The target was a putative quinol monooxygenase from Vibrio, or possibly one domain of that protein.

Target sequence: MTTKTVVARIYANSKHTKLVEKSLQKLSQKVLNKEPGVLEYRLHRDSEIPNLYVMIESYENEEAFQHHLNTEHLKIFQKEIEGKLEELSWRELTPV

The starting design was a minibinder of 69 residues: MIVERIGDYLVILIRPSPDSPPEHIVRRIGDDPNDSLDDLIRDLVRRFPDAEPIVIANLIVRLRMLVPR

Computed backbone of the complex, before any changes:
């Protein structure tokens, strides 16, 4: 069993920060409620950059991560924030 | 390495060094694509100070090919 960890940076356009934050909060709730393979899905705001959010994600395995990528609630989120981000970036980590 | 332009976005997948995890970046290109590219390159250099120089150089070349001056 190999846990998958993802750290995502969501840099919102300043005009849409409140909407992006609400969309991220709603996404987090749906992920935790509907995806049993998700071990952690915690939204953070950067301490210095007000438009920058960080999602800390942990999945039981690769299959759980792939399932997450195909959920309807993620697709809805992507449509809600379309055109409202300056950058989305992430990296995948393996625990040591 | 993946470096693509899809509409108003640059889509990047790189491994900055052999020991680094892969980085995925989707970055919006603003109204001035050359200024947006210059900002992105500066940010990437700062964000990955331990990246292998050849990886950064190749990334810059590929990015500039997508947004010619």
């Amino acid at each position: 069993m190999t846990t998958k960890t993802v750290v995502a940076r969501i840099y919102a356009n300043s005009k849409h920060t409140k909407l992006v934050e609400k969309s991220l909060q709603k996404l987090s709730q749906k992920v935790l409620n509907k995806e049993p393979g998700v071990l952690e899905y915690r939204l953070h705001r950067d301490s210095e950059i007000p438009n920058l959010y960080v999602m800390i994600e942990s999945y039981e395995n690769e299959e759980a991560f792939q399932h997450h990528l195909n959920t309807e609630h993620l697709k809805i989120f992507q449509k809600e924030i379309e055109g409202k981000l300056e950058e989305l970036s992430w990296r995948e980590l393996t625990p040591v | 390495m993946i470096v693509e332009r899809i509409g108003d976005y640059l889509v990047i997948l790189i491994r900055p060094s052999p020991d680094s995890p892969p980085e995925h970046i989707v970055r919006r290109i603003g109204d001035d694509p050359n200024d947006s590219l210059d900002d992105l390159i500066r940010d990437l250099v700062r964000r990955f100070p331990d990246a292998e120089p050849i990886v950064i150089a190749n990334l810059i070349v590929r990015l500039r090919m997508l947004v010619p001056r």

The site lay along a target strand running from E86 to E92, where charged side chains were interspersed with L88, S89 and W90, and was bordered by loops and helices. The binder's third strand paired with it through backbone hydrogen bonds. Every structure and outcome described here was computed, and no affinity was measured. Each variant was made from, and compared with, the parent sequence, meaning the best design up to that point.

## Variant 1: P68R

The edit P68R replaced a loop proline near the binder's C-terminus that had no lasting contact with the target. The variant ranked about the same, and the parent sequence was kept. Arginine found no steady partner either, so its charge apparently had little to act on.

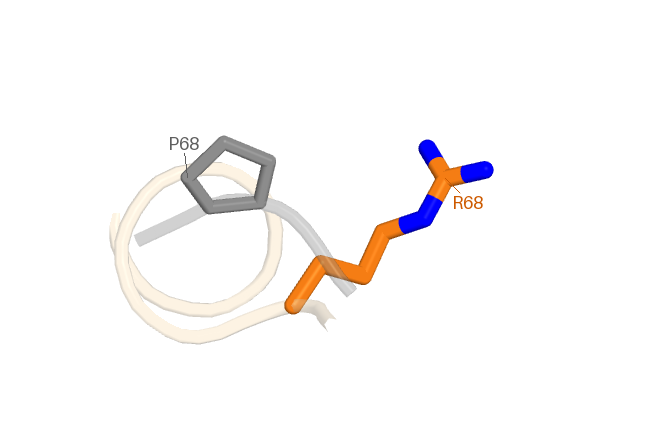
Binder edit P68R, with the old side chain in gray and the new in orange; target residues, blue in these close-ups, are too distant to appear here. Throughout, dashed lines are the polar contacts of just the one model drawn; only those that persist from model to model count as bonds in the text.

## Variant 2: R47G

In the binder's first helix, R47 formed a salt bridge with target E87 while lying near the like charge of target R9. R47G removed the side chain altogether. Predicted affinity was lower, and the edit was dropped. The variant could not be placed reliably on the target. Losing the salt bridge may have outweighed any relief from repulsion, although glycine also tends to destabilize helices.

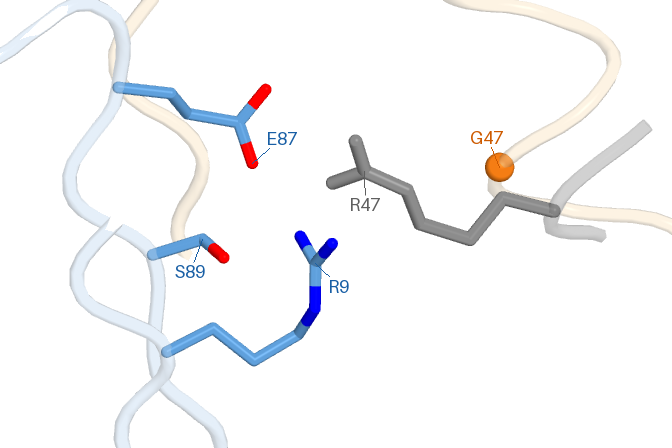
R47G, superimposed on the parent's pose, with target R9, E87 and S89.

## Variant 3: E23Y

E23Y put an aromatic ring on the binder's pairing strand, where glutamate had rested against target R91 and formed a salt bridge with it. This variant ranked worse and was set aside. Its binding mode was uncertain. Tyrosine can stack against arginine, but that probably made a poor substitute for an opposite charge.

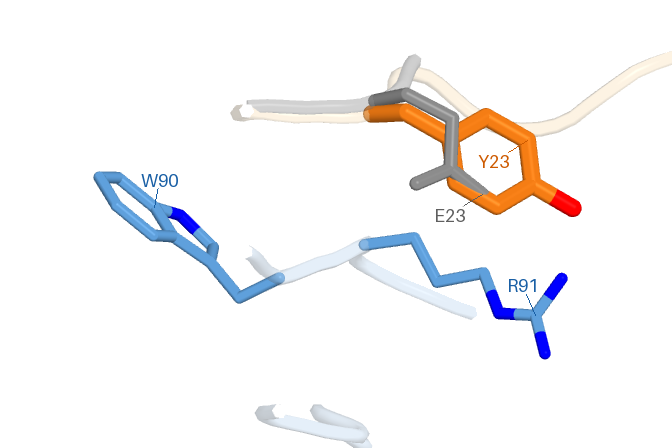
E23Y, overlaid on the parent's pose, with target W90 and R91.

## Variant 4: R27Y

Farther along the same strand, binder R27 lay against target E87 and paired with its charge. The edit R27Y was predicted to weaken binding and was not retained. No dependable arrangement of the complex emerged. Although tyrosine can donate a hydrogen bond, it lacks the positive charge that likely suited this acidic end of the site.

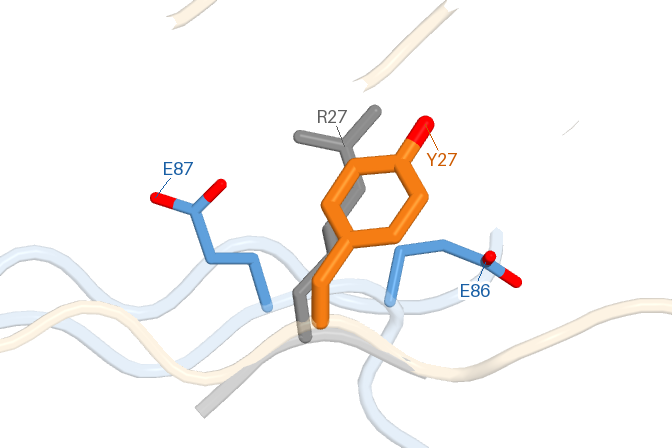
R27Y, placed on the parent's pose, with target E86 and E87.

## Variant 5: R27M

R27M exchanged the same arginine, the partner of target E87, for a long, flexible, uncharged side chain. It ranked worse, so arginine stayed. The modelled complex was again uncertain. Taken with the tyrosine result, this suggested that nonpolar contact could not stand in for the salt bridge.

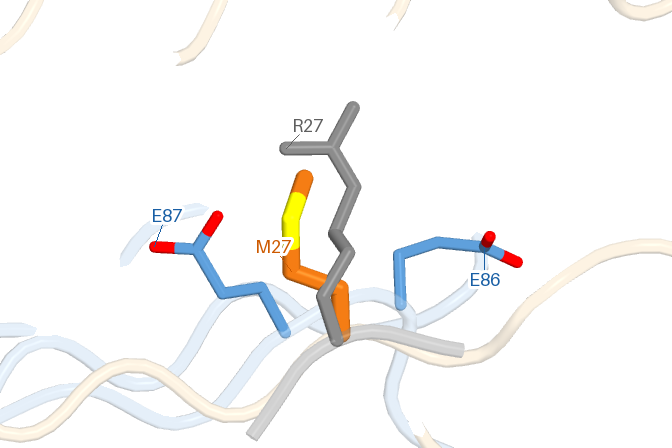
R27M, superimposed on the parent's pose, with target E86 and E87.

## Variant 6: P22K

At the start of the binder's pairing strand, P22 only grazed target W90, R91 and E92. With P22K, predicted affinity was higher, and the variant became the parent sequence. Lysine brushed the same residues just as lightly, and binder H24 lost a hydrogen bond to target W90, so the contacts did not explain the gain. Lysine may have offered a favorable charge near target E92, or a backbone better suited to a strand than proline's.

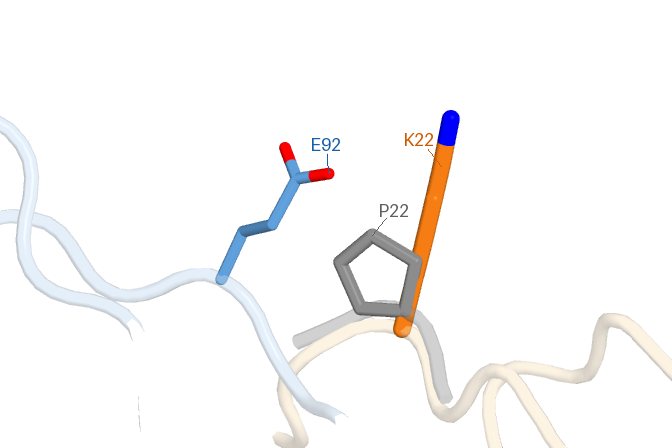
P22K beside target E92.

## Variant 7: F48L

F48L shrank a binder loop residue that made only glancing contact with target R91. The variant ranked far worse and was discarded. It had no well-defined position on the target. So faint a contact hardly accounted for the loss; the ring may instead have supported the binder's own fold.

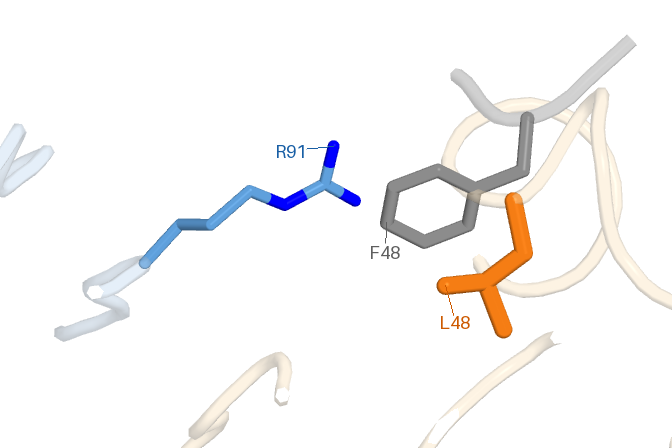
F48L near target R91.

## Variant 8: R62I

R62, in the binder's second helix, had no persistent partner on the target. Replacing it through R62I left predicted affinity essentially unchanged, and the parent sequence stood. Isoleucine made no steady contact either, which suggested that the position mattered little in this pose.

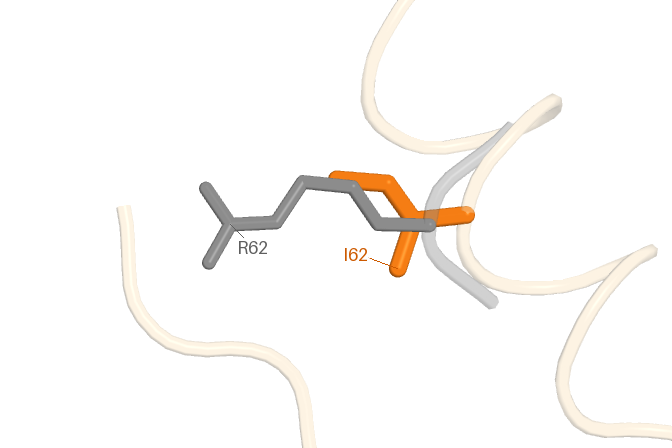
R62I, with no target residue near enough to be drawn.

## Variant 9: H24S

Binder H24 was hydrogen-bonded to target W90 through the backbone and also packed against it. H24S substituted a small polar side chain. Predicted affinity was lower, and histidine was retained. The placement of this variant was doubtful. Serine could in principle make the same backbone bond, so the likelier cost was the loss of a ring against the tryptophan.

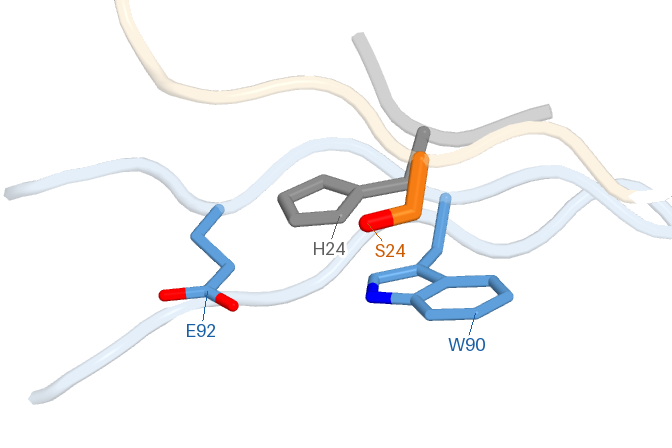
H24S with target W90 and E92.

## Variant 10: I25K and R62I

This variant combined I25K, at a binder strand position resting on target E87 and S89, with R62I, at the helix position that lacked a steady contact. It ranked better, and both edits were carried forward.

The binder shifted on the target. K25 still lay against target E87 and S89, while I62 now packed on target L88 and W90. Binder K22 gained packing and a backbone hydrogen bond with target E92, and binder I54 reached target Q66. Binder R47 lost both its salt bridge to target E87 and its proximity to target R9, so that bridge was dispensable in the new pose.

Lysine plausibly suited the acidic surroundings, and isoleucine the hydrophobic patch. However, R62I alone had made no appreciable difference and I25K was never tried alone, so the gain could be assigned only to the pair.

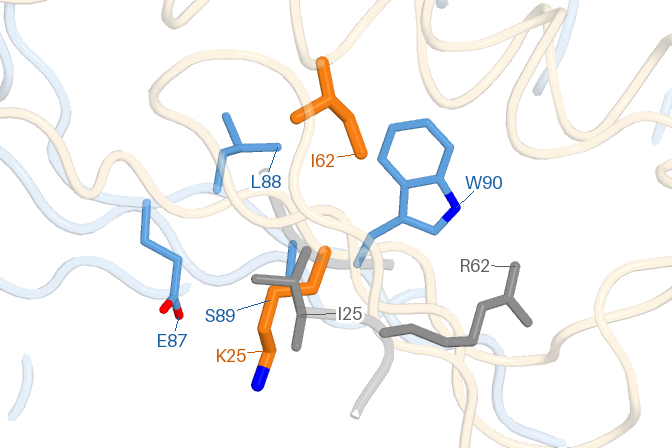
I25K and R62I with target E87, L88, S89 and W90.

## Variant 11: R28K

Binder R28 engaged target E86 through a backbone hydrogen bond, packing and a salt bridge. R28K kept the positive charge on a shorter side chain. The edit was predicted to weaken binding greatly and was not adopted. No trustworthy model of the complex resulted. Charge alone seemed insufficient: arginine's reach and its flat guanidinium group, which can meet both oxygens of a carboxylate, may have mattered.

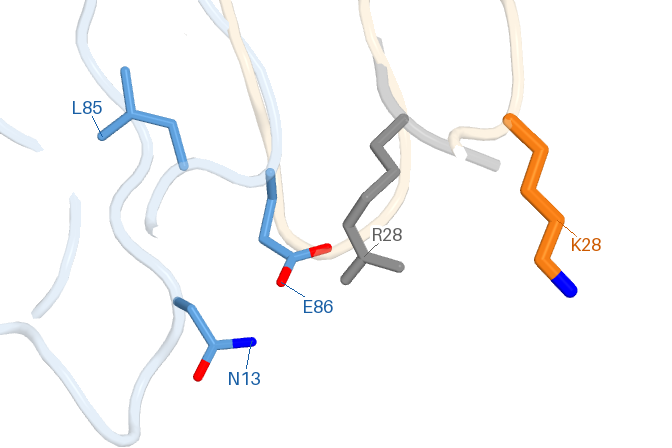
R28K, overlaid on the parent's pose, with target N13, L85 and E86.

## Variant 12: K22Y and K25T

K22Y and K25T replaced two lysines on the binder strand. The first had packed on target E92 and bonded to its backbone, and the second had rested on target E87 and S89. The ranking barely moved, and the parent sequence kept both lysines.

T25 preserved the contacts at its position. Y22 lost those with target E92 and merely skimmed target W90 and R91, while binder I54 left target Q66. Neither lysine appeared essential, although opposing effects of the two edits could have cancelled.

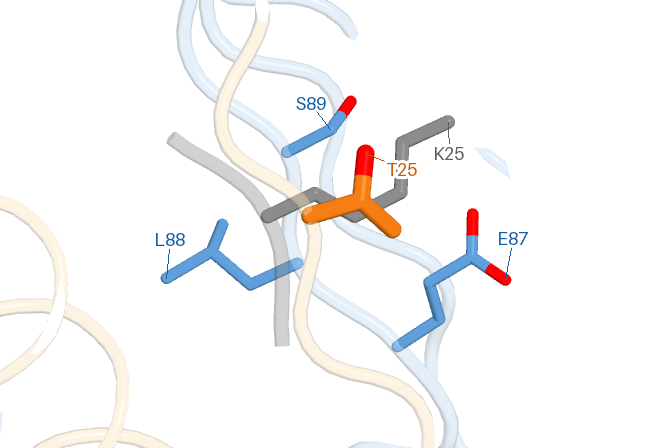
K25T with target E87, L88 and S89.

## Variant 13: E23K

E23K reversed the charge of the binder glutamate that packed and formed a salt bridge with target R91. Predicted affinity was much lower, and the edit was abandoned. The variant had no convincing bound orientation. Attraction had probably turned to repulsion, consistent with the milder loss seen earlier for neutral tyrosine.

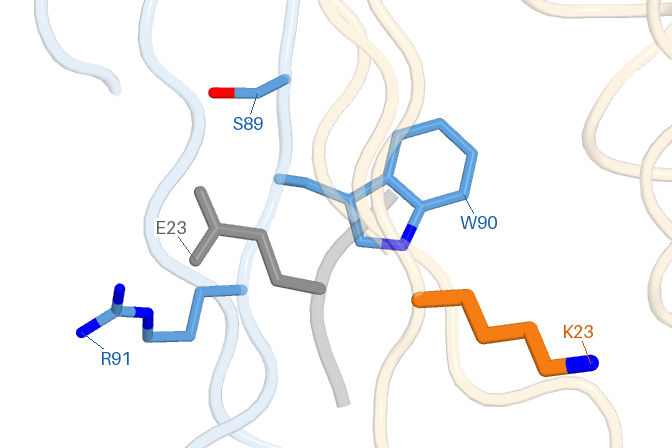
E23K, placed on the parent's pose, with target S89, W90 and R91.

## Variant 14: R64L

On the binder's second helix, R64 made only marginal contact with target Q78 and E82. The R64L variant ranked far worse, leaving the parent sequence in place. Its position on the target was unresolved. The old contacts were too slight to explain this, though a longer-range attraction to target E82 may have been lost.

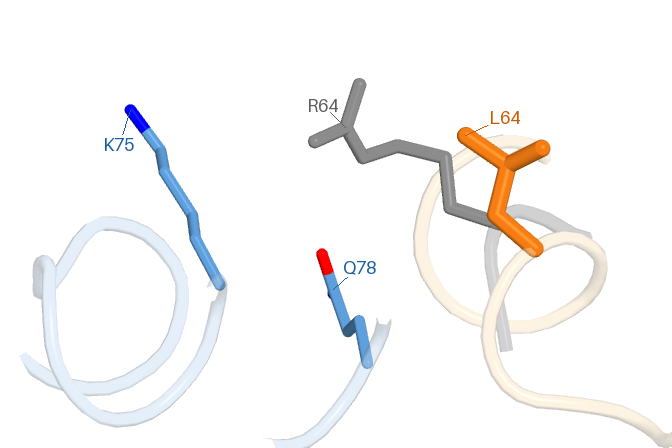
R64L, superimposed on the parent's pose, with target K75 and Q78.

## Variant 15: M65F

The neighboring binder residue, M65, sat in a largely hydrophobic pocket formed by target L74, F77, Q78, I81 and L88. M65F was predicted to strengthen binding and entered the parent sequence.

Phenylalanine touched the same residues and added a backbone hydrogen bond to target G83. Binder R64 gained a hydrogen bond to target Q78 involving the backbone, while binder V61 lost contact with target L69. The larger, more rigid ring probably filled the pocket better than methionine had.

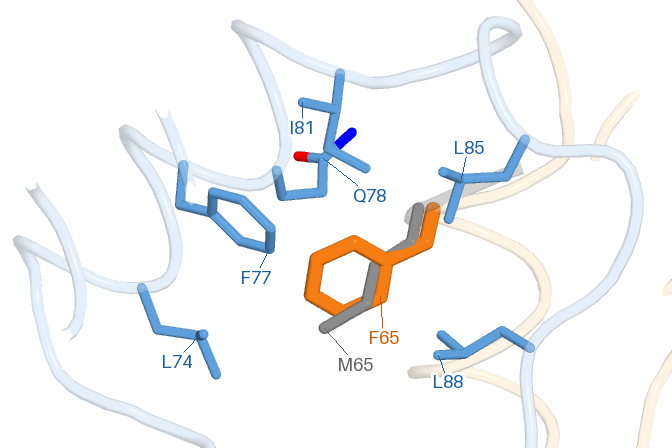
M65F among target L74, F77, Q78, I81, L85 and L88.

## Variant 16: H24Y

By this stage, binder H24 held target W90 only through a backbone hydrogen bond. H24Y enlarged its ring. The variant ranked better and was adopted. Tyrosine kept the backbone bond and restored packing on target W90, although binder R64 lost its hydrogen bond to target Q78. Together with the serine result, this pointed to a preference for a broad aromatic surface against the tryptophan.

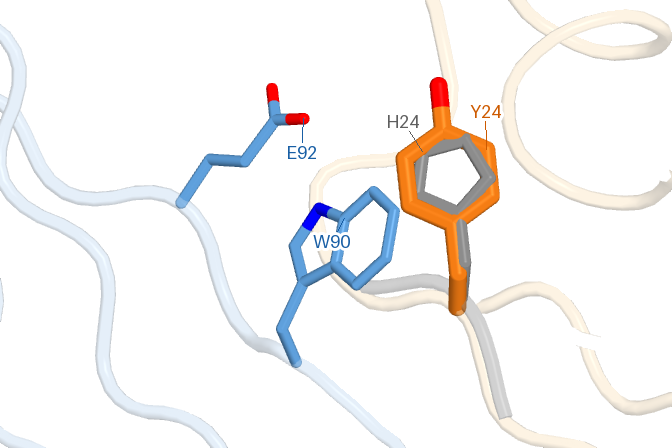
H24Y with target W90 and E92.

## The final design and its interface

The best design carried P22K, H24Y, I25K, R62I and M65F. It ranked far better than the starting design, and its interface was predicted with confidence.

Final sequence: MIVERIGDYLVILIRPSPDSPKEYKVRRIGDDPNDSLDDLIRDLVRRFPDAEPIVIANLIVILRFLVPR

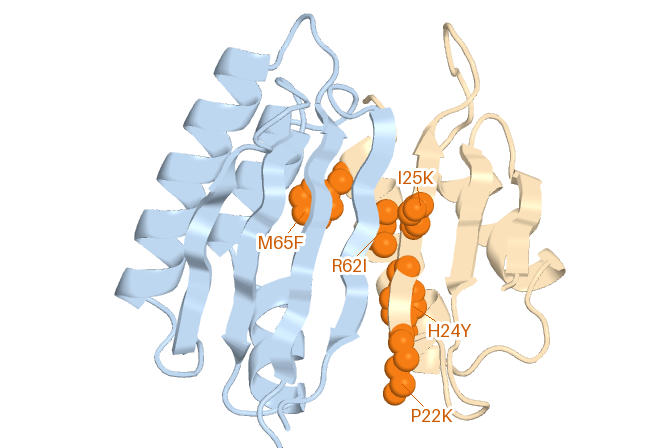
The final complex, with the target in pale blue, the binder in pale orange and side chains that differ from the start as orange spheres.

The predictions favored a binder strand paired with the target's, with binder positions 22, 24, 26 and 28 bonding to the backbone of target E92, W90, L88 and E86. Along it, they favored glutamate at binder position 23 for target R91, tyrosine at 24 against target W90, and arginines at 27 and 28 for target E87 and E86. Binder positions 22 and 25 appeared more tolerant.

The binder's second helix supplied the hydrophobic part of the interface. Phenylalanine was preferred at position 65, in the pocket lined by target L74, F77, I81 and L88. Binder I62 covered target L88 and W90, though it was favored only in company with K25.

The edits to avoid, by these predictions, were those that neutralized or reversed the strand's salt-bridging charges, substituted lysine for binder R28, shrank binder position 24 or put glycine at binder position 47. Leucine in place of binder F48 or R64 was also strongly disfavored, even though both residues had only grazed the target when they were edited.